# Mutating a minibinder against a Fibrobacter L,D-transpeptidase domain protein

The target, an L,D-TPase catalytic domain-containing protein from Fibrobacter (possibly one domain of it): MKLSRILLLVLTFLLFSCSSEKAPPKAMLTSPIDNILVEKAKRQMHLRNGDVVVKSYRISLGKNPVGAKVKSGDNKTPEGNYTIERHNPKSIFHLSLRISYPNAEQIKAAKEGNYEPGGDIMIHGYPNKIPAFLFKFWHKWKDWTAGCIAVTNDEIEEIYDAVKDGTPITIKP

The starting design, a 66-residue minibinder: DMLAALEEGDFSPRQRKFVRALDYYLRNKERMSPEERRRTERRLQRAFQEAIDEFTDGDFERLFPQ

The predicted pose of the binder on its target:
């Protein structure tokens, strides 16, 4: 007990020090966002201006997060290059941004393989009516979606306002 | 009304337990003492943990539409 508390405190100090010194200034949210990078393995999404990271978020993925989405019901989050197609202010998940999955190549493969590729892949917040504290306890490390990318309600509000339709999004393993 | 949607749909026992606990909490939280509210929130969080993996997007849409 005594050793584990000391280790936890030291780890907390190291993470806090490194994080706070590397964090972008709060004024960076007024910078234009021209692309999004998702790193699935790290559970991170970055809003960028060119190669400069303006803001980063911890994200939740589909319940089966390893590997790229191929078909409806696989609970996987897509990988590859897409665009933000549409803002939805009336989402059942607070707010959402639609991602352009499936692309033409994926649609063609699905037709040839006689399966459904799925769709309606979004970046979104939490389900309506569920108190936010229930998700805070789980940390954002739990992958709970059917394939969408989830953030907090405050975070999707920020992303929704900062990102325009047509913005490219790259989703890496 | 999420209880009405719960009765109309085909939900698991864990999903039903969570939705009923959530409805009770939302209806009563303003009238609870701080200790009563904390106790209720712990029960609700446990029910949520047990049920969350069973929810589909369609389940969320039926139960929590707005």
């Amino acid at each position: 007990m005594k050793l584990s508390r000391i280790l936890l405190l030291v780890l907390t100090f190291l993470l806090f020090s490194c994080s706070s010194e590397k964090a972008p200034p709060k004024a960076m949210l007024t910078s234009p966002i021209d692309n999004i990078l998702v790193e699935k393995a790290k559970r991170q999404m970055h809003l960028r201006n060119g190669d400069v990271v303006v803001k980063s978020y911890r994200i939740s993925l589909g319940k089966n997060p390893v590997g790229a989405k191929v078909k409806s019901g696989d609970n996987k989050t897509p990988e590859g290059n897409y665009t933000i197609e549409r803002h939805n202010p009336k989402s059942i998940f607070h707010l959402s941004l639609r991602i352009s999955y499936p692309n033409a190549e994926q649609i063609k493969a699905a037709k040839e393989g006689n399966y459904e590729p799925g769709g309606d892949i979004m970046i979104h917040g939490y389900p309506n009516k569920i108190p936010a504290f229930l998700f805070k306890f789980w940390h954002k490390w739990k992958d709970w979606t059917a394939g969408c990318i989830a953030v907090t309600n405050d975070e999707i509000e920020e992303i929704y306002d900062a990102v325009k339709d047509g913005t490219p999004i790259t989703i890496k393993p | 009304d999420m209880l009405a949607a719960l009765e109309e749909g085909d939900f698991s026992p864990r999903q039903r337990k969570f939705v009923r606990a959530l409805d009770y909490y939302l209806r009563n939280k303003e009238r609870m003492s701080p200790e009563e509210r904390r106790r209720t929130e712990r029960r609700l969080q446990r029910a949520f943990q047990e049920a969350i993996d069973e929810f589909t997007d369609g389940d969320f849409e039926r139960l929590f539409p707005q």

The target's site centres on a helix bearing Phe133, Leu134, Phe135 and Trp138. Surrounding loops contribute Lys63, Lys90 to Phe93, Pro127 to Pro131, and Lys142 to Ala146. The binder approaches with its second, third and fourth helices and adjoining loops.

All structures and outcomes here are computer predictions, with binding judged by a modelled interface score and never measured. Each candidate carries mutations in the binder and is compared with the baseline, the best design up to that point.

1. The candidate p.Ile52Ala/p.Gln66Asn ranks higher than the starting design and becomes the baseline. In helix 3, Ile52 only grazes target Lys142 and Trp144, whereas alanine rests against Trp138. Residue 66, at the binder's tail, trades a faint contact with target Asn128 for one with Ile92. Binder Thr56 gains contacts with target Lys63, Thr145 and Ala146, although some packing elsewhere is lost. A smaller residue 52 may let the helix settle closer, but the two mutations cannot be credited separately.

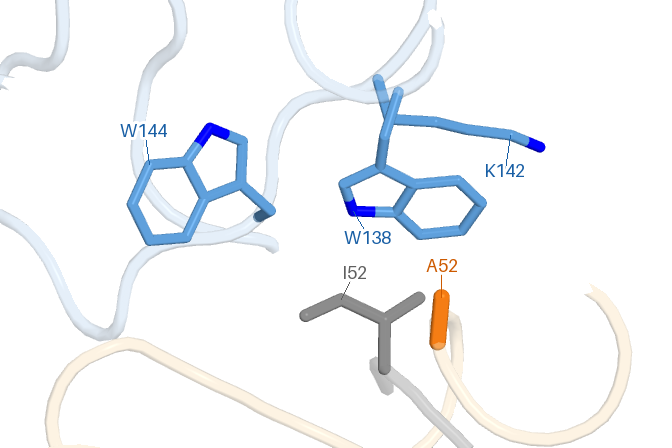
Position 52 in p.Ile52Ala near Trp138, Lys142 and Trp144, with the old side chain gray, the new one orange and target residues blue. Throughout, dashed lines are the polar contacts of just the one model drawn; a bond that most other predictions lack is treated as absent in the text.

2. With p.Gln49Asp, the ranking is essentially unchanged, and the baseline stays. Neither glutamine nor aspartate at this helix 3 position makes a lasting contact with the target, which probably explains why a shorter, charged side chain matters so little.

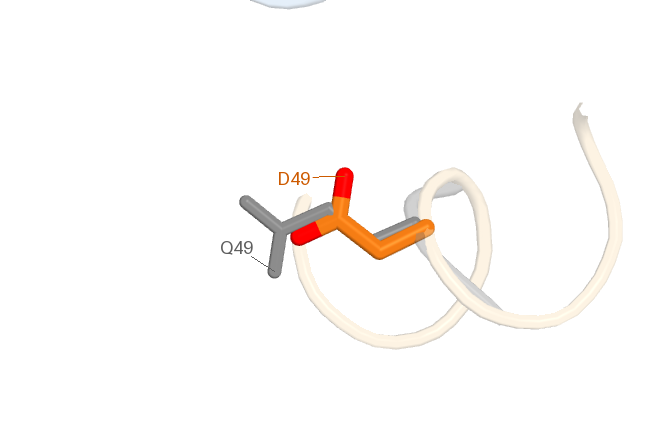
The mutation p.Gln49Asp, with no target residue near enough to be drawn.

3. The pair p.Gln49Asp/p.Phe60Tyr is superior by the score, and both mutations are carried forward. In helix 4, tyrosine keeps phenylalanine's contacts with target Phe93, Pro127 and Ile130 but gives up Phe135 and Trp144. Binder Asp49 now hydrogen-bonds to target Trp138, and Gln45 to the backbone of target Leu134, while Asp53 loses its salt bridge to Lys142. Since Asp49 alone makes no difference, the gain appears to need Tyr60, either by itself or together with the aspartate.

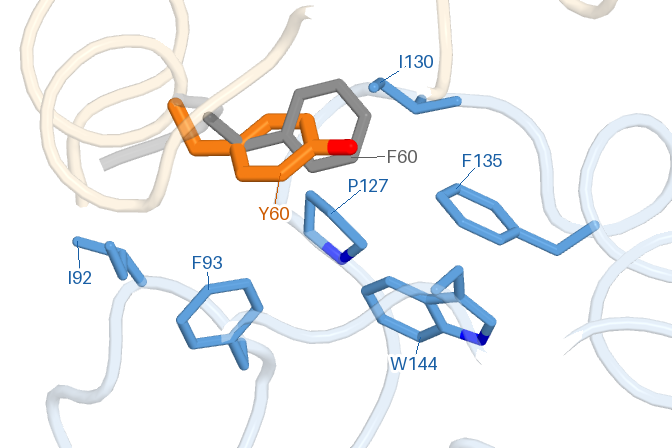
The mutation p.Phe60Tyr among target Ile92, Phe93, Pro127, Ile130, Phe135 and Trp144.

4. The combination p.Asp49Pro/p.Asp53Glu ranks lower and is dropped. Both positions lie in helix 3. The longer Glu53 restores the salt bridge to target Lys142, but Pro49 merely leans on Trp138, where aspartate forms a hydrogen bond. The bond from binder Gln45 to target Leu134 also disappears. Proline lacks the amide hydrogen that a helix needs, so distortion is a plausible cause, though its effect is not isolated.

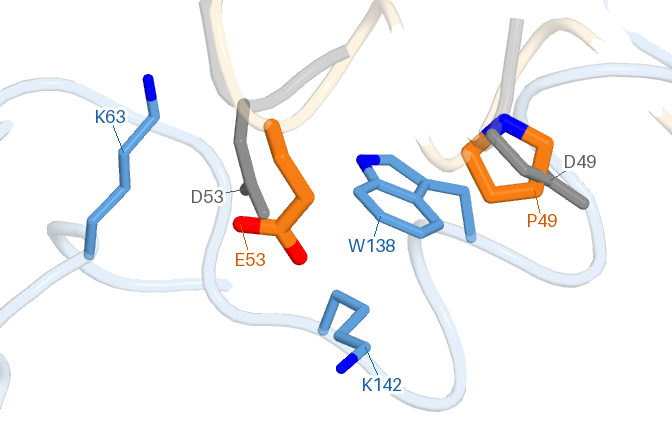
The mutations p.Asp49Pro/p.Asp53Glu with target Lys63, Trp138 and Lys142.

5. The mutation p.Phe55Gln is predicted to be very harmful and is rejected. Phe55, in the loop after helix 3, hydrogen-bonds through its backbone to target Lys63. Glutamine could offer the same backbone atoms, yet the model finds no reliable bound arrangement. The contacts do not explain this; perhaps the aromatic ring supports the binder's own fold.

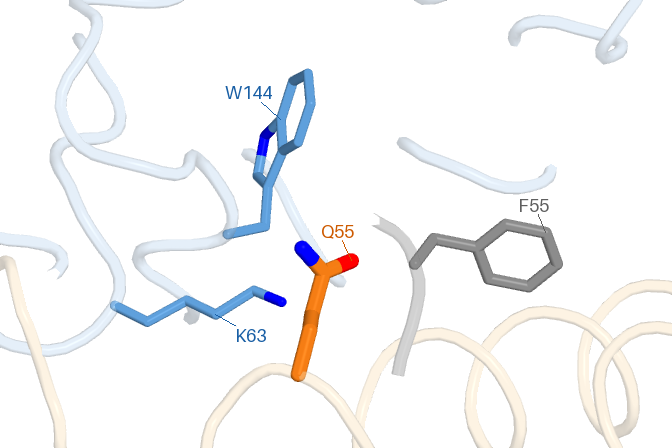
The mutation p.Phe55Gln overlaid on the baseline's pose, beside target Lys63 and Trp144.

6. The candidate p.Gln45Leu ranks far below the baseline, which is retained. From helix 3, Gln45 both lies against target Leu134 and hydrogen-bonds to its backbone. Leucine keeps the packing and reaches Phe137, but its side chain cannot form that bond. The result suggests that a well-placed polar group is worth more here than extra hydrophobic contact.

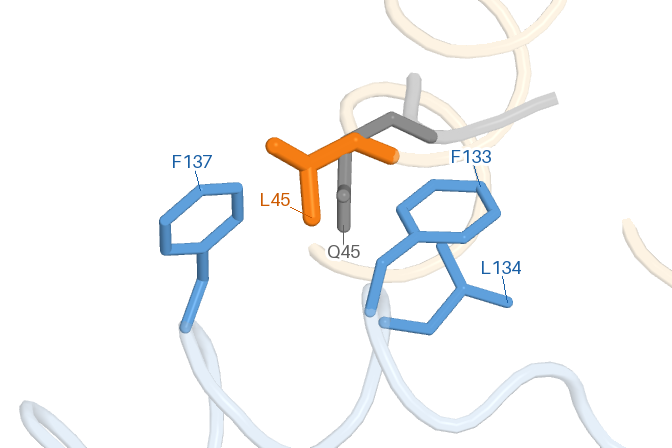
The mutation p.Gln45Leu next to target Phe133, Leu134 and Phe137.

7. By the score, p.Glu41Ile is inferior, so it is not kept. Glutamate and isoleucine both touch target Phe133 from helix 3, and the contacts offer no explanation. Isoleucine branches close to the backbone and may suit the helix less well, or the charge may be useful at this position.

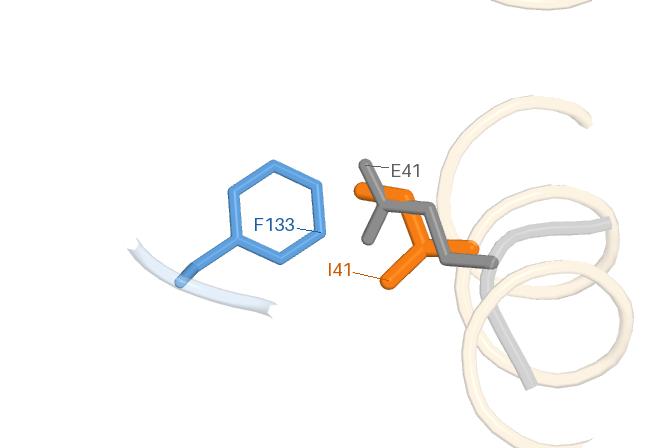
The mutation p.Glu41Ile against target Phe133.

8. The double mutation p.Glu41Leu/p.Leu44Glu ranks much lower and is discarded. In the baseline, these helix 3 residues meet target Phe133 and Leu134, respectively; the candidate cannot be placed on the target with confidence. Putting a carboxylate against Leu134 is a likely cost, but the change at position 41 may contribute too.

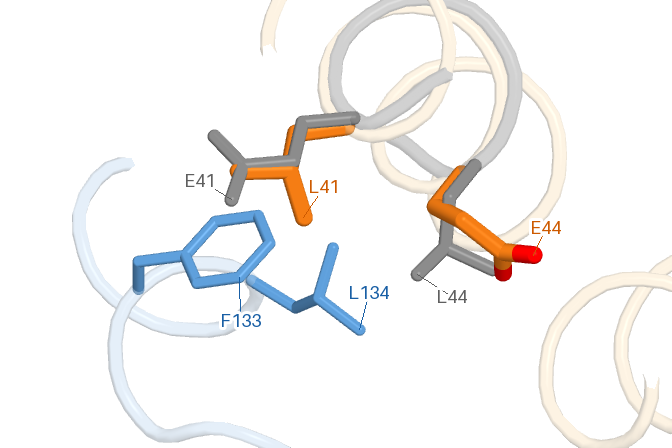
The mutations p.Glu41Leu/p.Leu44Glu superimposed on the baseline's pose, with target Phe133 and Leu134.

9. The pair p.Gln45Met/p.Tyr60Phe is predicted to be harmful, and the baseline stands. Methionine touches target Phe133 and Leu134 but, like leucine, cannot make the glutamine's hydrogen bond. Phe60 regains target Trp144 and binder Asp53 regains its salt bridge, while the bond between binder Asp49 and target Trp138 is lost. The outcome fits a preference for Gln45 and Tyr60 without showing how much each matters.

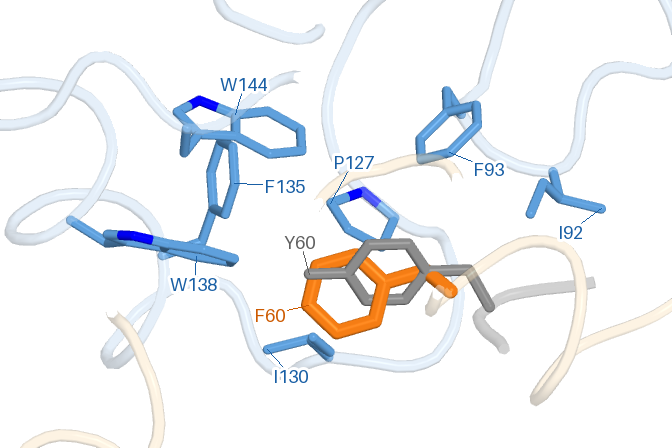
The mutation p.Tyr60Phe, with target residues including Phe93, Pro127, Ile130 and Trp144.

10. The candidate p.Tyr60Trp ranks lower and is set aside. The larger ring keeps tyrosine's contacts with target Phe93, Pro127 and Ile130 and adds Phe135, but binder Phe64 loses touch with target Lys129. Tryptophan may crowd the pocket enough to displace the neighbouring loop. Like phenylalanine, it touches more of the target than tyrosine does, with no apparent benefit.

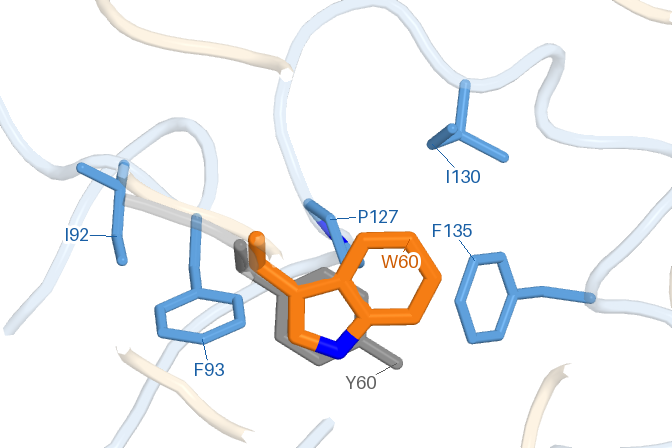
The mutation p.Tyr60Trp among target Ile92, Phe93, Pro127, Ile130 and Phe135.

11. The mutation p.Leu22Lys is markedly inferior by the score and is not adopted. Leu22, in helix 2, sits against target Pro131. Lysine touches both Pro131 and Ile130, and binder Pro65 gains a backbone hydrogen bond to target Lys129. These additions probably cannot repay the cost of bringing a charge into a nonpolar patch.

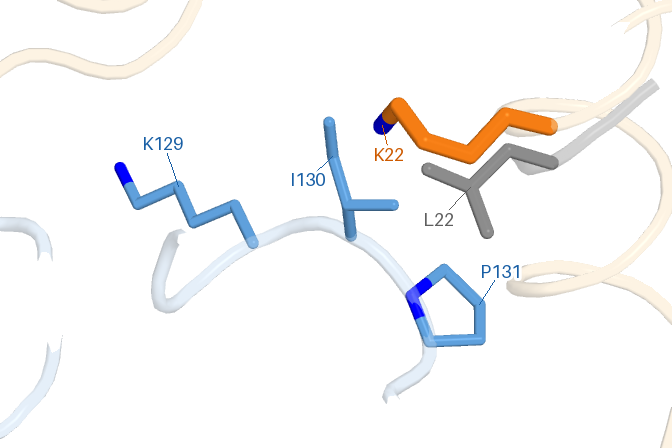
The mutation p.Leu22Lys beside target Lys129, Ile130 and Pro131.

12. With p.Ala52Thr/p.Pro65Met, the design ranks lower, and neither mutation is kept. Threonine meets target Trp138 as alanine does, while Met65 in the tail reaches Ile92 in place of proline's light contacts with Asn128 and Lys129. Binder Asp53 loses its backbone bond to target Lys63. A branched residue 52 may nudge helix 3 out of position, although the freer tail could equally be responsible.

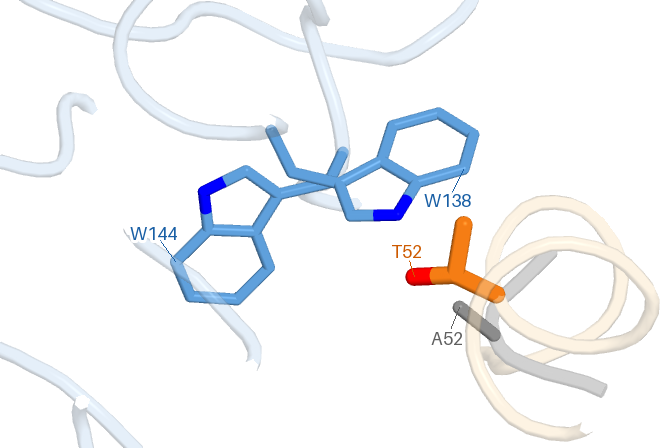
The mutation p.Ala52Thr near target Trp138 and Trp144.

13. The mutation p.Asp53Tyr is predicted to be helpful and gives a new baseline. Tyrosine preserves this helix 3 position's backbone hydrogen bond to target Lys63 and its contact with Trp138, and now also packs against Lys63. An aromatic ring can cover the hydrocarbon part of a lysine side chain, which plausibly accounts for the gain.

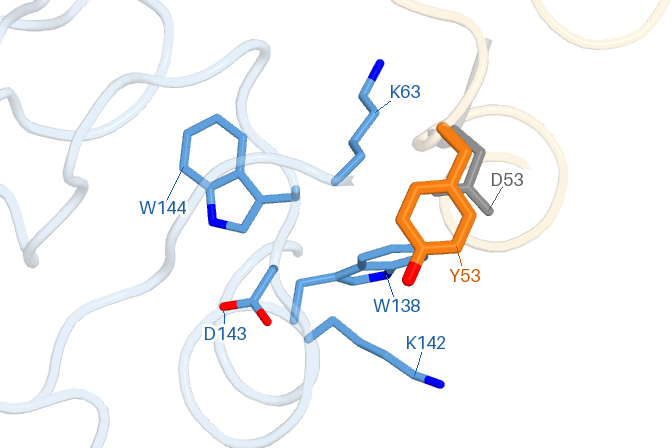
The mutation p.Asp53Tyr with target Lys63, Trp138 and Lys142 to Trp144.

14. The candidate p.Leu26Gln is predicted to be harmless but no better, so the baseline is unchanged. In helix 2, Leu26 just brushes target Lys129 and Pro131, whereas glutamine hydrogen-bonds to the Lys129 backbone. Binder Asn66 gains a bond to the backbone of target Ser91, and Asp57 loses contact with Phe93. At the rim of an interface, new hydrogen bonds may do little more than replace those made with water.

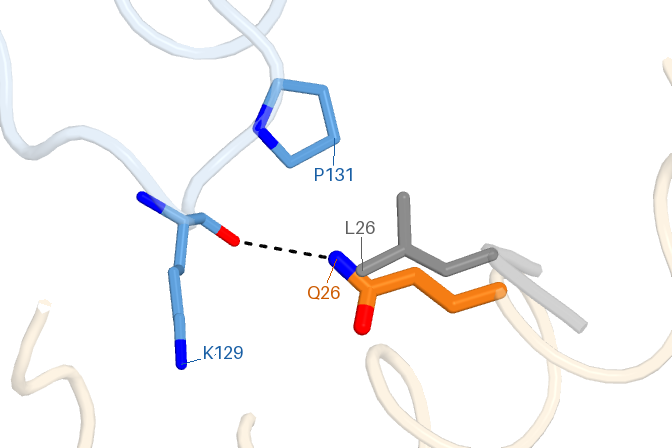
The mutation p.Leu26Gln near target Lys129 and Pro131.

15. The ranking falls sharply with p.Leu22Ala, which is rejected. Alanine removes most of the side chain that covers target Pro131, and no dependable complex is predicted. Together with the lysine result, this suggests that position 22 needs both bulk and nonpolar character, whether for the interface or for the binder's fold.

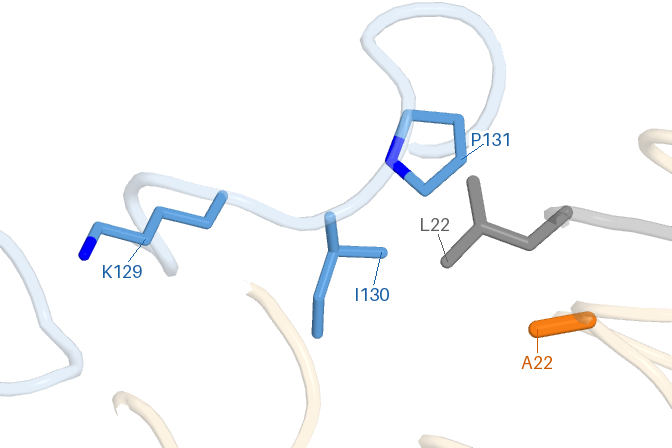
The mutation p.Leu22Ala beside target Lys129, Ile130 and Pro131.

16. The pair p.Tyr53Gly/p.Glu54Leu is inferior by the score and is dropped. Glycine retains the backbone bond to target Lys63 but loses tyrosine's packing against Lys63 and Trp138. Residue 54 makes no stable target contact in either form. Loss of the ring is the likelier cause, perhaps compounded by glycine loosening the end of helix 3, but the leucine is not tested alone.

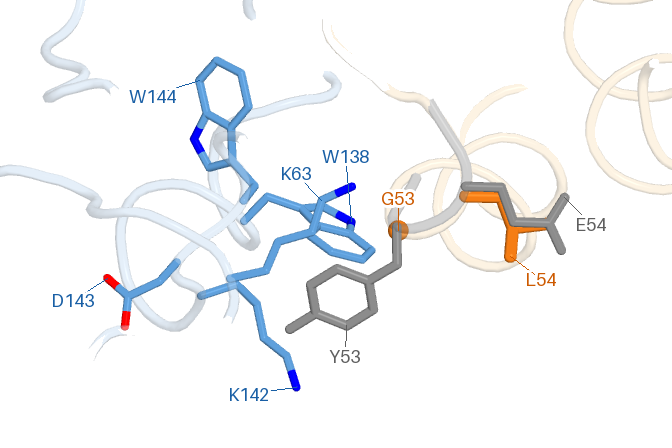
The mutations p.Tyr53Gly/p.Glu54Leu with target Lys63, Trp138 and Lys142 to Trp144.

The best design overall is candidate 13, which carries p.Gln49Asp/p.Ile52Ala/p.Asp53Tyr/p.Phe60Tyr/p.Gln66Asn. It ranks far higher than the starting design, and its interface is predicted with confidence.

Its sequence: DMLAALEEGDFSPRQRKFVRALDYYLRNKERMSPEERRRTERRLQRAFDEAAYEFTDGDYERLFPN

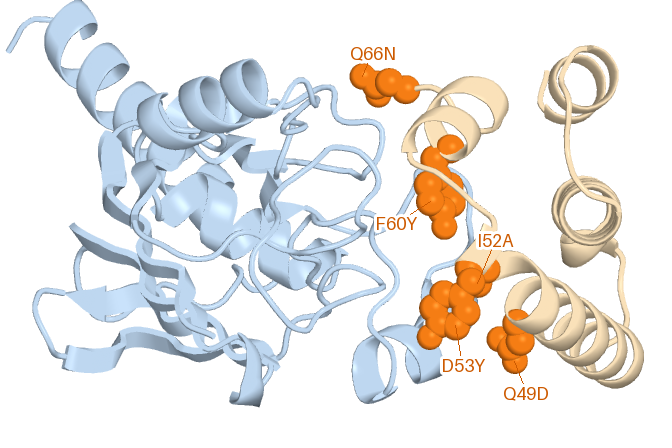
The final complex, with the target pale blue, the binder pale orange and side chains that differ from the start as orange spheres.

For this target, the predictions favor a hydrophobic surface with a few well-placed polar groups. Binder Phe18, Leu22, Tyr25, Leu44 and Phe48 cover the target's nonpolar stretch from Ile130 to Trp138, with a bulky, uncharged side chain preferred at position 22. Alongside them, Glu41 meets target Phe133, and Gln45 supplies an amide to bond with the Leu134 backbone. Target Trp138 is flanked by the binder's hydrogen-bonding Asp49, small Ala52 and aromatic Tyr53, which also covers target Lys63. Phe55 is best retained, and tyrosine is the favored ring at position 60, against target Phe93, Pro127 and Ile130. In the tail, Phe64 rests on target Lys129 and Ile130, and Asn66 bonds to the Lys90 backbone.

The predictions argue against shrinking or charging residue 22, making residues 41 or 45 hydrophobic, replacing Phe55 with glutamine, or enlarging residue 60. Less certainly, since these changes come in pairs, they disfavor a charge at 44, proline at 49, branching at 52 and glycine at 53. A salt bridge to target Lys142 appears dispensable, and an added contact does not by itself improve predicted binding.